Side-chain substitutions in a minibinder for a UPF0235 protein

The target is the UPF0235 protein AB198_00365 from the Patescibacteria group, or possibly one domain of it. Its site combines strands bearing lysine, arginine and valine with a leucine-rich stretch of helix and loop.

Target sequence: MRIVVKVKPSSKKEGVERLTQSTLDLGLSKEMDVYKVLVKEPPVDGKVNRAVVKALSEYFEVSPSLITLIKGETSKNKVFEILK

The starting design, a helical minibinder of 93 residues: SDESVAAYRAAFERLRRRGIAAMVEIFEEAGVPRGREIAERFFAVLRDEQEERGGRGPPDEEDYVMAYLTLQDEFDVPKEVLQEALRAVMRLQ

Backbone model:
């Protein structure tokens, strides 16, 4: 499955929260769930991306190796693929 | 193929021109300032997403999602107006 992640880096709290579909409302042929991900790491040198993968791995209870960044390497908005 | 890339580039430029015109019209009717700047930024993001794929293929739905989220973060456009503008561009494709 593919999901959208909105990252909040340099946060005091860590967490993953599923947001409502109404955030996108673009008439897509397939819906993508949107998740807000809070990480403590600063937005530098891939630290955020690794922290997001770890957080998603814990939230979805899947191996980090099954979580792939598809879009948004340097963006706070990202698309991930999760293989289950 | 090289033929596919050339055809894609031509199609993208047509989409960009028609899409900018459509978005500007929607923004102007909604009273959104800087409408052309916003429309141009949208297509710059779509171009960047294509570049990350090696310039192959037309914009996909995820490219539009990334562009939507980028504009939402960078500009103060009413959510419903921005969604209308993006849906209009997607219908041109």
């Amino acid at each position: 499955m593919r999901i959208v992640v909105k990252v909040k880096p340099s946060s005091k709290k860590e967490g993953v929260e599923r947001l409502t579909q109404s955030t996108l409302d673009l008439g897509l042929s397939k819906e993508m769930d949107v998740y807000k991900v809070l990480v403590k790491e600063p937005p530098v040198d891939g630290k955020v991306n690794r922290a997001v993968v770890k957080a998603l791995s814990e939230y979805f209870e899947v191996s980090p190796s099954l979580i792939t960044l598809i879009k948004g390497e340097t963006s706070k908005n990202k698309v991930f693929e999760i293989l289950k | 193929s090289d033929e596919s890339v050339a055809a894609y580039r031509a199609a993208f430029e047509r989409l960009r021109r028609r899409g900018i015109a459509a978005m500007v019209e929607i923004f102007e009717e909604a009273g959104v300032p800087r409408g052309r700047e916003i429309a141009e930024r949208f297509f710059a993001v779509l171009r960047d997403e294509q570049e990350e794929r090696g310039g192959r293929g037309p914009p996909d739905e995820e490219d539009y999602v990334m562009a939507y989220l980028t504009l939402q973060d960078e500009f103060d456009v009413p959510k419903e107006v921005l969604q209308e503008a993006l849906r209009a561009v997607m219908r041109l494709q």

All structures and binding outcomes here are computer predictions, not measurements. Each candidate is made from, and compared with, the best design so far, called the incumbent. Substitutions carry forward only when their candidate takes its place.

What do Glu62Lys and Met66Ser do together in the binder's third helix? Glu62 forms a salt bridge with target Arg2 and lies against Met32 and Lys71, while Met66 rests on target Lys71 and Asn77.

Result: Predicted affinity decreases sharply, and the binder can no longer be placed reliably on the target. Putting a positive charge beside basic residues and shrinking a packing side chain could both hurt, but their effects cannot be separated.

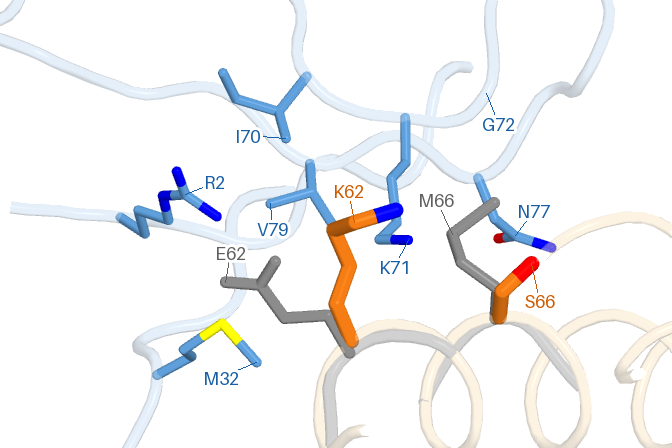
Glu62Lys and Met66Ser overlaid on the earlier pose, with old side chains gray, new ones orange, and target residues including Arg2, Lys71 and Asn77 blue. These views use one predicted model apiece and draw its polar contacts as dashes; the discussion ignores those that don't recur across predictions.

What about Glu52Thr in the second helix, where the glutamate has no lasting contact with the target?

Result: Predicted affinity increases, and this candidate becomes the incumbent. Threonine finds no steady partner either, so the contacts do not explain the gain.

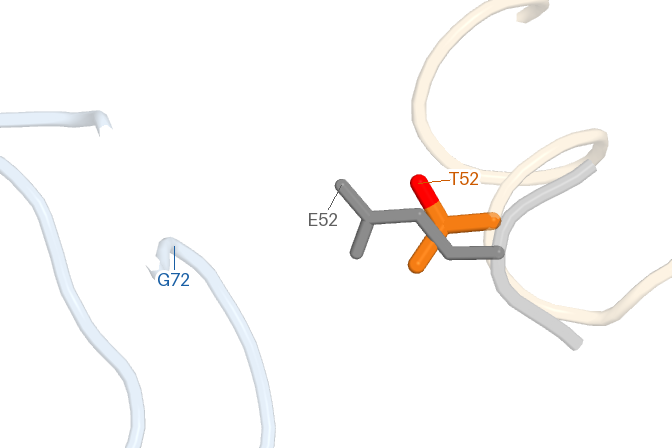
Glu52Thr, shown with target Gly72.

How does Met66Glu fare, putting an acid where methionine lies against target Lys71, Asn77 and Lys78?

Result: There is a large decrease in predicted affinity. Glutamate only grazes target Asn77, and binder Asp60 loses its salt bridge to target Lys71. Despite the nearby lysines, this spot appears to need nonpolar packing, perhaps because a partly buried charge is costly to strip of water.

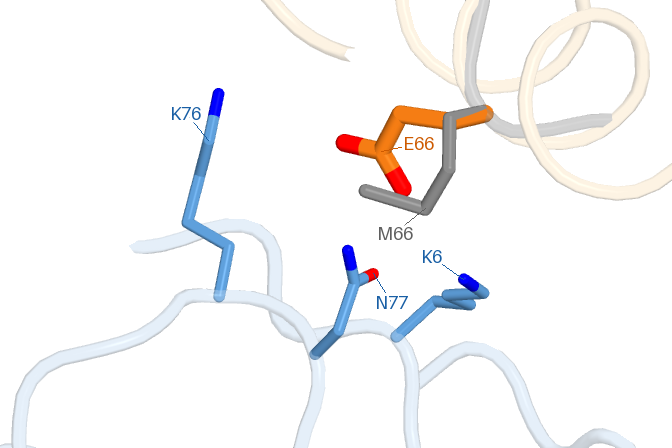
Met66Glu with target Lys6, Lys76 and Asn77, the old binder overlaid on the new pose.

What follows from Arg87Ser in the fourth helix? The arginine hydrogen-bonds to the backbone of target Asp25 and leans on Leu26.

Result: Predicted affinity is about the same, and the incumbent stays. The short serine loses both contacts. Packing shifts elsewhere, with binder Val65 meeting target Thr23 and binder Met90 meeting target Leu28, which may compensate.

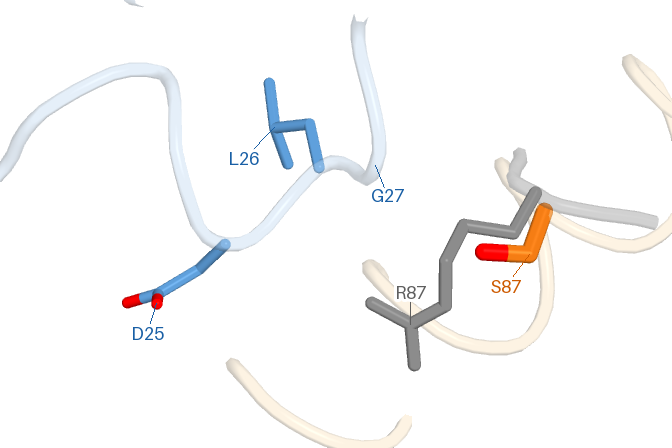
Arg87Ser with target Asp25, Leu26 and Gly27.

What does Glu61Leu do in the third helix? The glutamate touches target Leu28 and Ser29, hydrogen-bonding to both the backbone and side chain of that serine.

Result: Predicted affinity decreases. Leucine still meets target Leu28, but its side chain cannot accept hydrogen bonds, and losing the hold on Ser29 is the likely cost.

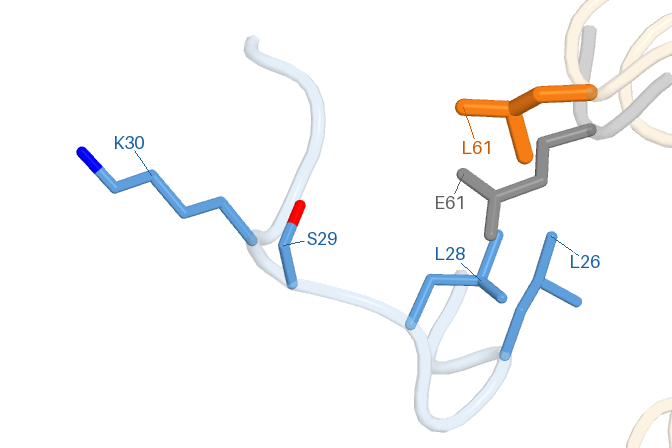
Glu61Leu with target Leu26, Leu28, Ser29 and Lys30.

What happens when Asp63Arg reverses the charge of a third-helix residue that forms a salt bridge with target Lys71?

Result: The reversal decreases predicted affinity. Arginine hardly contacts target Lys71, and binder Asp60 loses its bridge too. Although binder Glu62 picks one up, the lysine probably prefers the more acidic surroundings it had before.

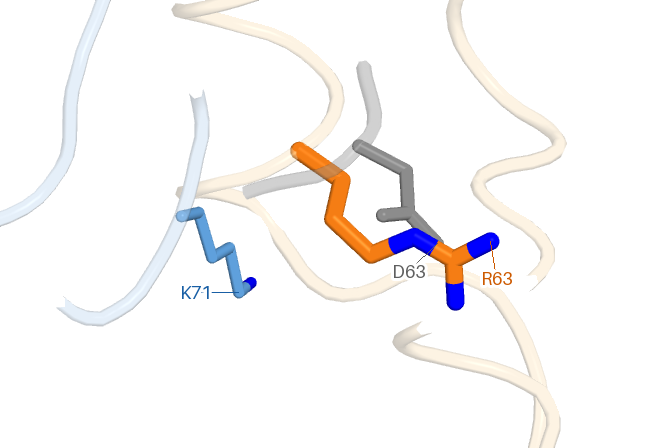
Asp63Arg beside target Lys71.

Farther along that helix, how does Asp73Leu fare? The aspartate pairs with the charge of target Lys6 and hydrogen-bonds to Asn77.

Result: Predicted affinity goes down. Leucine makes neither interaction and only brushes target Lys76, so it seems to give up polar contacts for little packing in return.

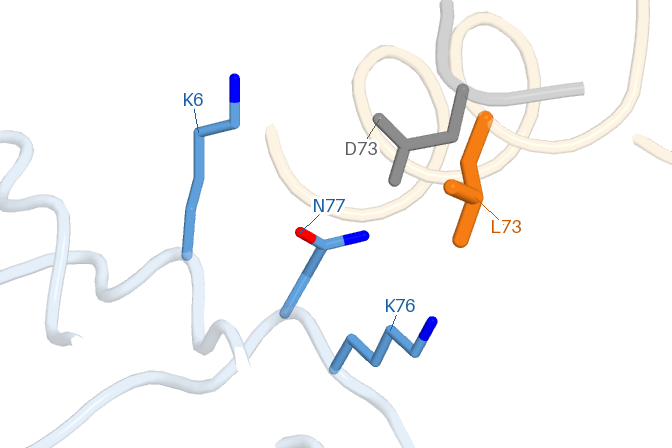
Asp73Leu with target Lys6, Lys76 and Asn77.

What is the effect of Asp60Glu, which adds one carbon to a binder loop residue that forms a salt bridge with target Lys71?

Result: Predicted affinity decreases. Glu60 has no stable target contact, although binder Glu49 now pairs with the lysine. Since the charge is unchanged, side-chain geometry probably matters here.

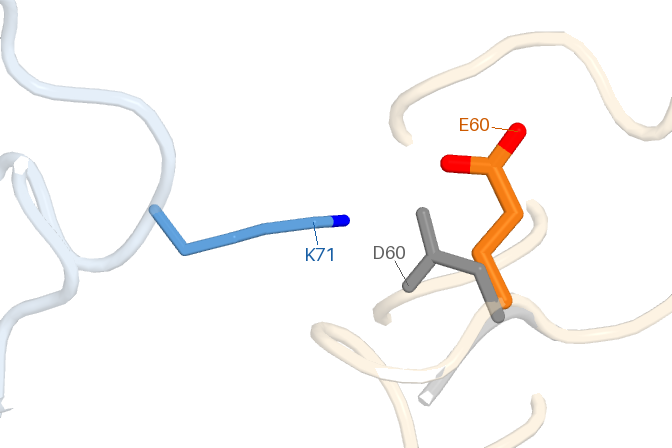
Asp60Glu, shown with target Lys71.

How do Asp73Met and Met90Leu behave together? Asp73 bonds with target Lys6 and Asn77, while Met90, in the fourth helix, just skims target Leu26 and Leu28.

Result: The pair decreases predicted affinity. Leu90 settles against target Leu28, but Met73 only grazes target Lys76 and Asn77. Losing the aspartate's bonds is a plausible cause, as with Asp73Leu, though Met90Leu may also contribute.

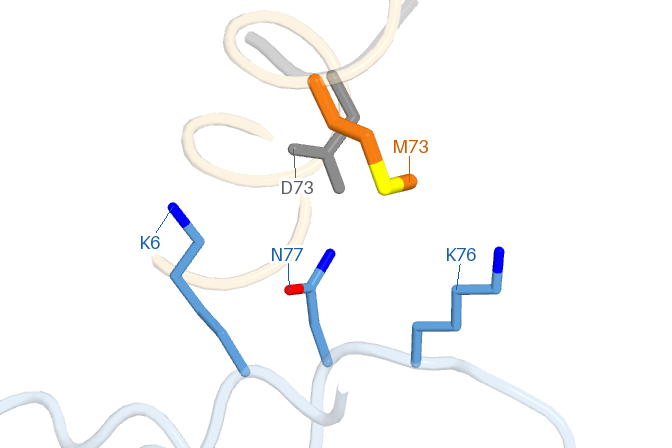
Asp73Met with target Lys6, Lys76 and Asn77.

What if Asp60Glu and Asp63Glu come together, lengthening two acids that each form a salt bridge with target Lys71?

Result: Predicted affinity holds roughly level, and the incumbent keeps its aspartates. Both glutamates bridge to the lysine, and Glu63 also lies against it. Asp60Glu alone loses its bridge, so the suitable length of one acid seems to depend on its neighbor.

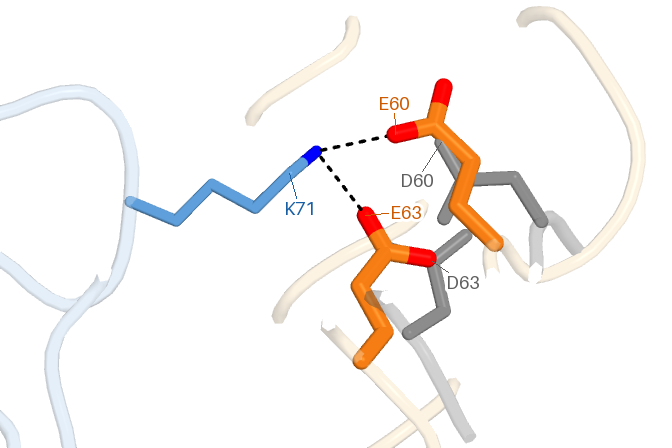
Asp60Glu and Asp63Glu with target Lys71.

How does Glu61Ile fare, placing a branched hydrocarbon where glutamate touches target Leu28 and hydrogen-bonds to Ser29?

Result: Predicted affinity falls. Like leucine, isoleucine keeps the contact with target Leu28 and loses Ser29, adding weight to the idea that those hydrogen bonds matter.

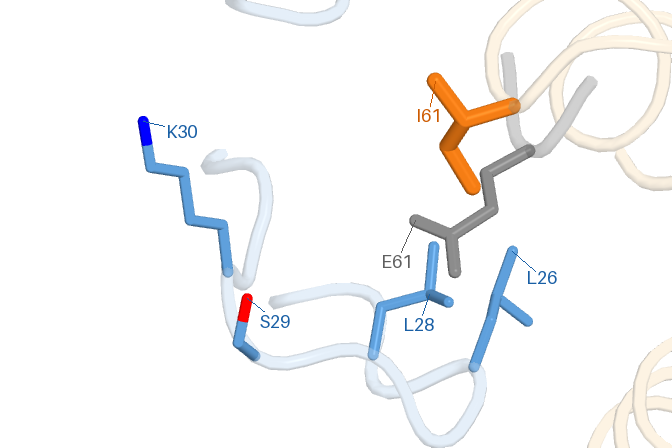
Glu61Ile with target Leu26, Leu28, Ser29 and Lys30.

What does Arg87Lys do where arginine bonds to the backbone of target Asp25 and rests on Leu26?

Result: Predicted affinity is essentially unchanged, and arginine stays. Lysine, also long and positive, reproduces both contacts. With serine tolerated too, this position looks permissive.

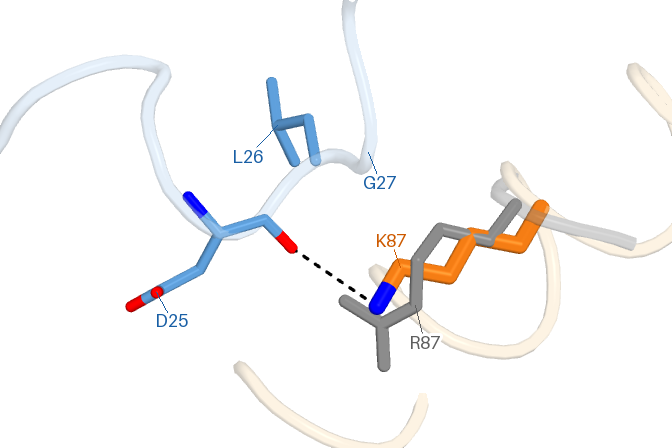
Arg87Lys with target Asp25, Leu26 and Gly27.

What comes of combining Glu61Lys and Tyr68Phe in the third helix? Glu61 engages target Leu28 and Ser29, while Tyr68 hydrogen-bonds to the backbone of target Thr23 and sits against Leu24 and Leu26.

Result: Together they decrease predicted affinity. Lys61 retains only target Leu28. Phe68, lacking the hydroxyl, touches target Thr23 without a hydrogen bond and leaves the two leucines. Either substitution could be responsible, though the loss at target Ser29 echoes the other replacements of Glu61.

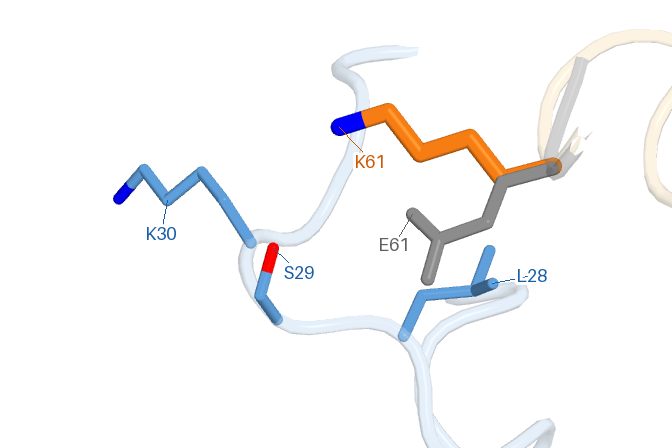
Glu61Lys with target Leu28, Ser29 and Lys30.

What about Arg53Lys in the second helix, where arginine sits near the like charge of target Lys71?

Result: There is no appreciable change in predicted affinity, and the incumbent stands. Lysine leaves a positive charge in the same neighborhood, so any repulsion presumably remains.

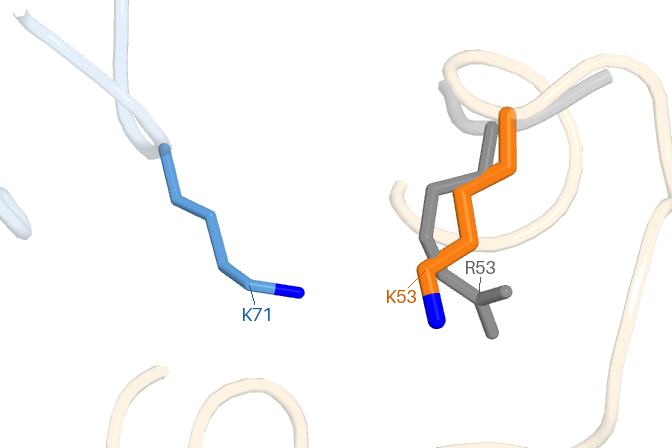
Arg53Lys beside target Lys71.

How does Met66Ile fare, given methionine's contacts with target Lys71, Asn77 and Lys78?

Result: Predicted affinity increases, making this the new incumbent. Isoleucine keeps target Lys71 and Asn77 and trades Lys78 for Val79. Binder Glu49 also gains a hydrogen bond to the backbone of target Gly72, and binder Asp63 closes against target Lys71. A compact, less flexible nonpolar side chain may fit these strands more snugly.

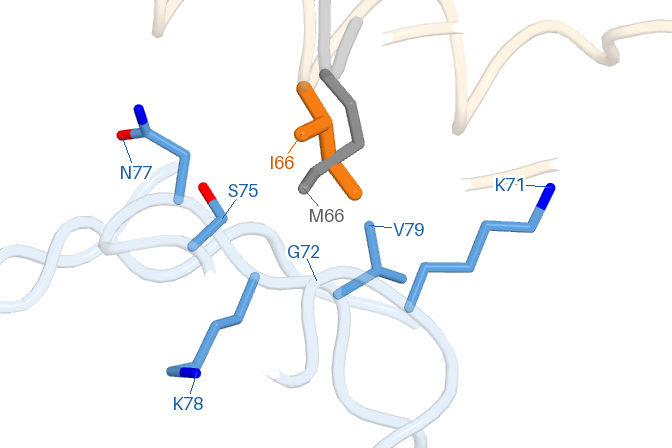
Met66Ile with target residues including Lys71, Asn77, Lys78 and Val79.

What happens with Glu49Leu in the second helix, where glutamate now hydrogen-bonds to the backbone of target Gly72?

Result: Predicted affinity stays about level, so the substitution is not adopted. Leucine only brushes target Gly72. The lost bond may be worth little, or be offset by new ones from binder Glu62 to target Lys71 and binder Gln83 to the backbone of target Leu24.

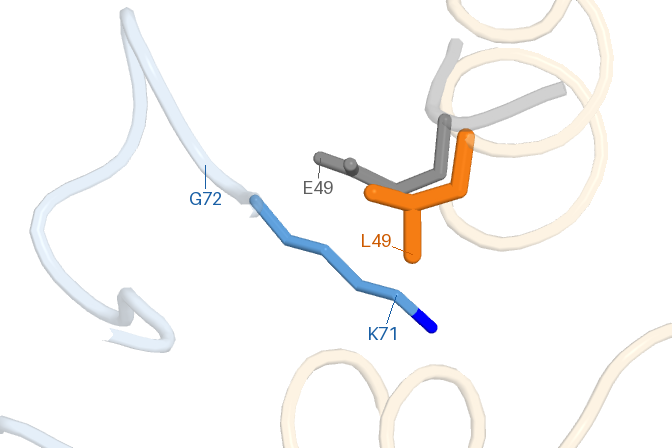
Glu49Leu with target Lys71 and Gly72.

What do Gln83Arg and Leu86Val do in the fourth helix? Gln83 rests on target Leu26, which Leu86 now scarcely reaches.

Result: The pair increases predicted affinity, and both carry forward. Arg83 lies along target Asp25 and Leu26, and Val86 also meets Leu26. Binder Leu69 gains contact with target Leu24, and binder Arg87 forms a salt bridge with target Asp25. Closer packing and added positive charge near an acid may both help, but neither substitution can be credited alone.

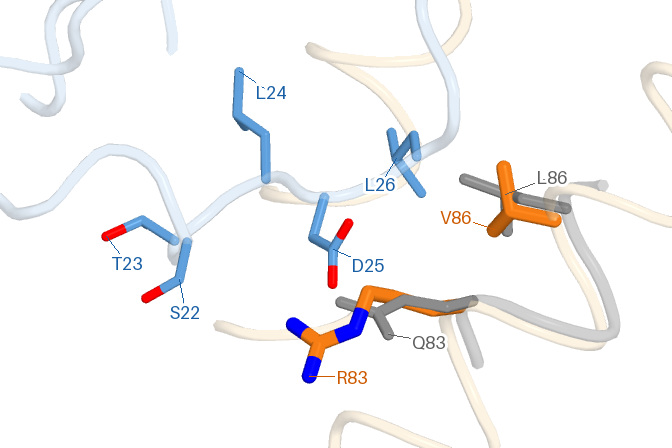
Gln83Arg and Leu86Val with target Ser22 through Leu26.

How do Arg53Trp and Asp60Leu fare together? Both old residues sit by target Lys71, the arginine as a like charge and the aspartate as a salt-bridge partner.

Result: Predicted affinity decreases steeply. Tryptophan lies against the lysine, but Leu60 has no lasting contact. Binder Glu62 and Ile66 lose their packing against target Lys71, and Glu62 against target Arg2 as well. The missing acid, the bulky ring or both may disrupt this cluster.

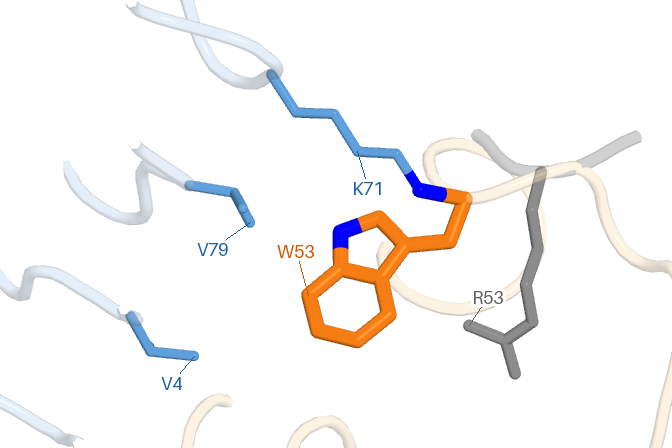
Arg53Trp with target Val4, Lys71 and Val79, the old binder overlaid on the new pose.

What if Glu49Leu is paired with Thr52Glu? Glu49 hydrogen-bonds to the backbone of target Gly72, while Thr52 has no consistent target partner.

Result: Predicted affinity increases, and this candidate becomes the incumbent. Leu49 only skims target Lys71 and Gly72, but Glu52 rests on Gly72 and hydrogen-bonds to the target backbone at Gly72 and Glu73. Binder Glu62 gains a salt bridge to target Lys71. Glu52 has no such role in the starting design, and Glu49Leu alone is neutral in an earlier incumbent, so context seems to matter. Removing one acid may free the target loop for the other.

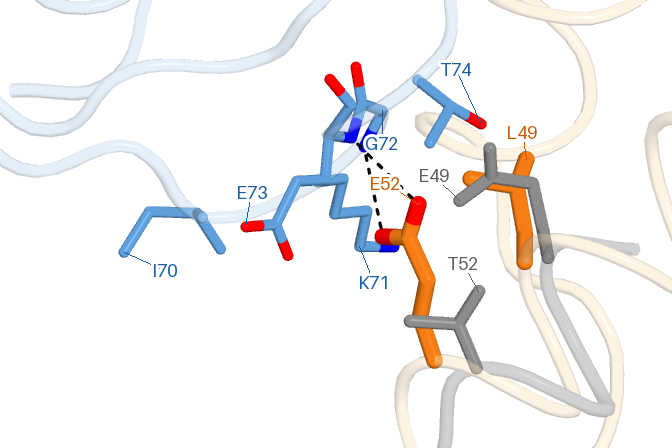
Thr52Glu and Glu49Leu with target Ile70 through Thr74.

This incumbent is the best design overall, with a confidently modelled interface and far higher predicted affinity than the start. It carries Glu49Leu, Met66Ile, Gln83Arg and Leu86Val, with position 52 back at its original glutamate.

Final sequence: SDESVAAYRAAFERLRRRGIAAMVEIFEEAGVPRGREIAERFFAVLRDLQEERGGRGPPDEEDYVIAYLTLQDEFDVPKEVLREAVRAVMRLQ

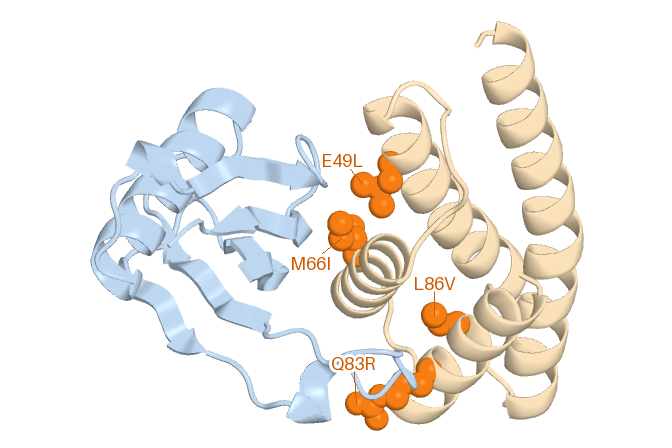
The whole final complex, with the target pale blue, the binder pale orange and side chains that differ from the start as orange spheres.

The predictions favor a binder whose third helix carries the interface with well-placed acids and nonpolar packing. Binder Glu61 hydrogen-bonds to target Ser29, binder Asp73 engages target Lys6 and Asn77, and binder Asp60, Glu62 and Asp63 surround target Lys71, with Glu62 also reaching target Arg2. At binder position 66, isoleucine is the best of the side chains tried. Binder Val65, Tyr68 and Leu69 cover the target's leucine-rich stretch, though none is tested alone.

On the flanks, the predictions favor two combinations: binder Arg83 with Val86 near target Asp25 and Leu26, and binder Leu49 with Glu52 near target Gly72. Binder position 87 tolerates serine or lysine, and position 53 takes lysine as readily as arginine. The changes to avoid, by these predictions, are hydrophobic replacements for the binder's acids at 61 and 73, an acid at 66, lengthening Asp60 on its own, and removing or reversing the negative charges at 60, 62 and 63.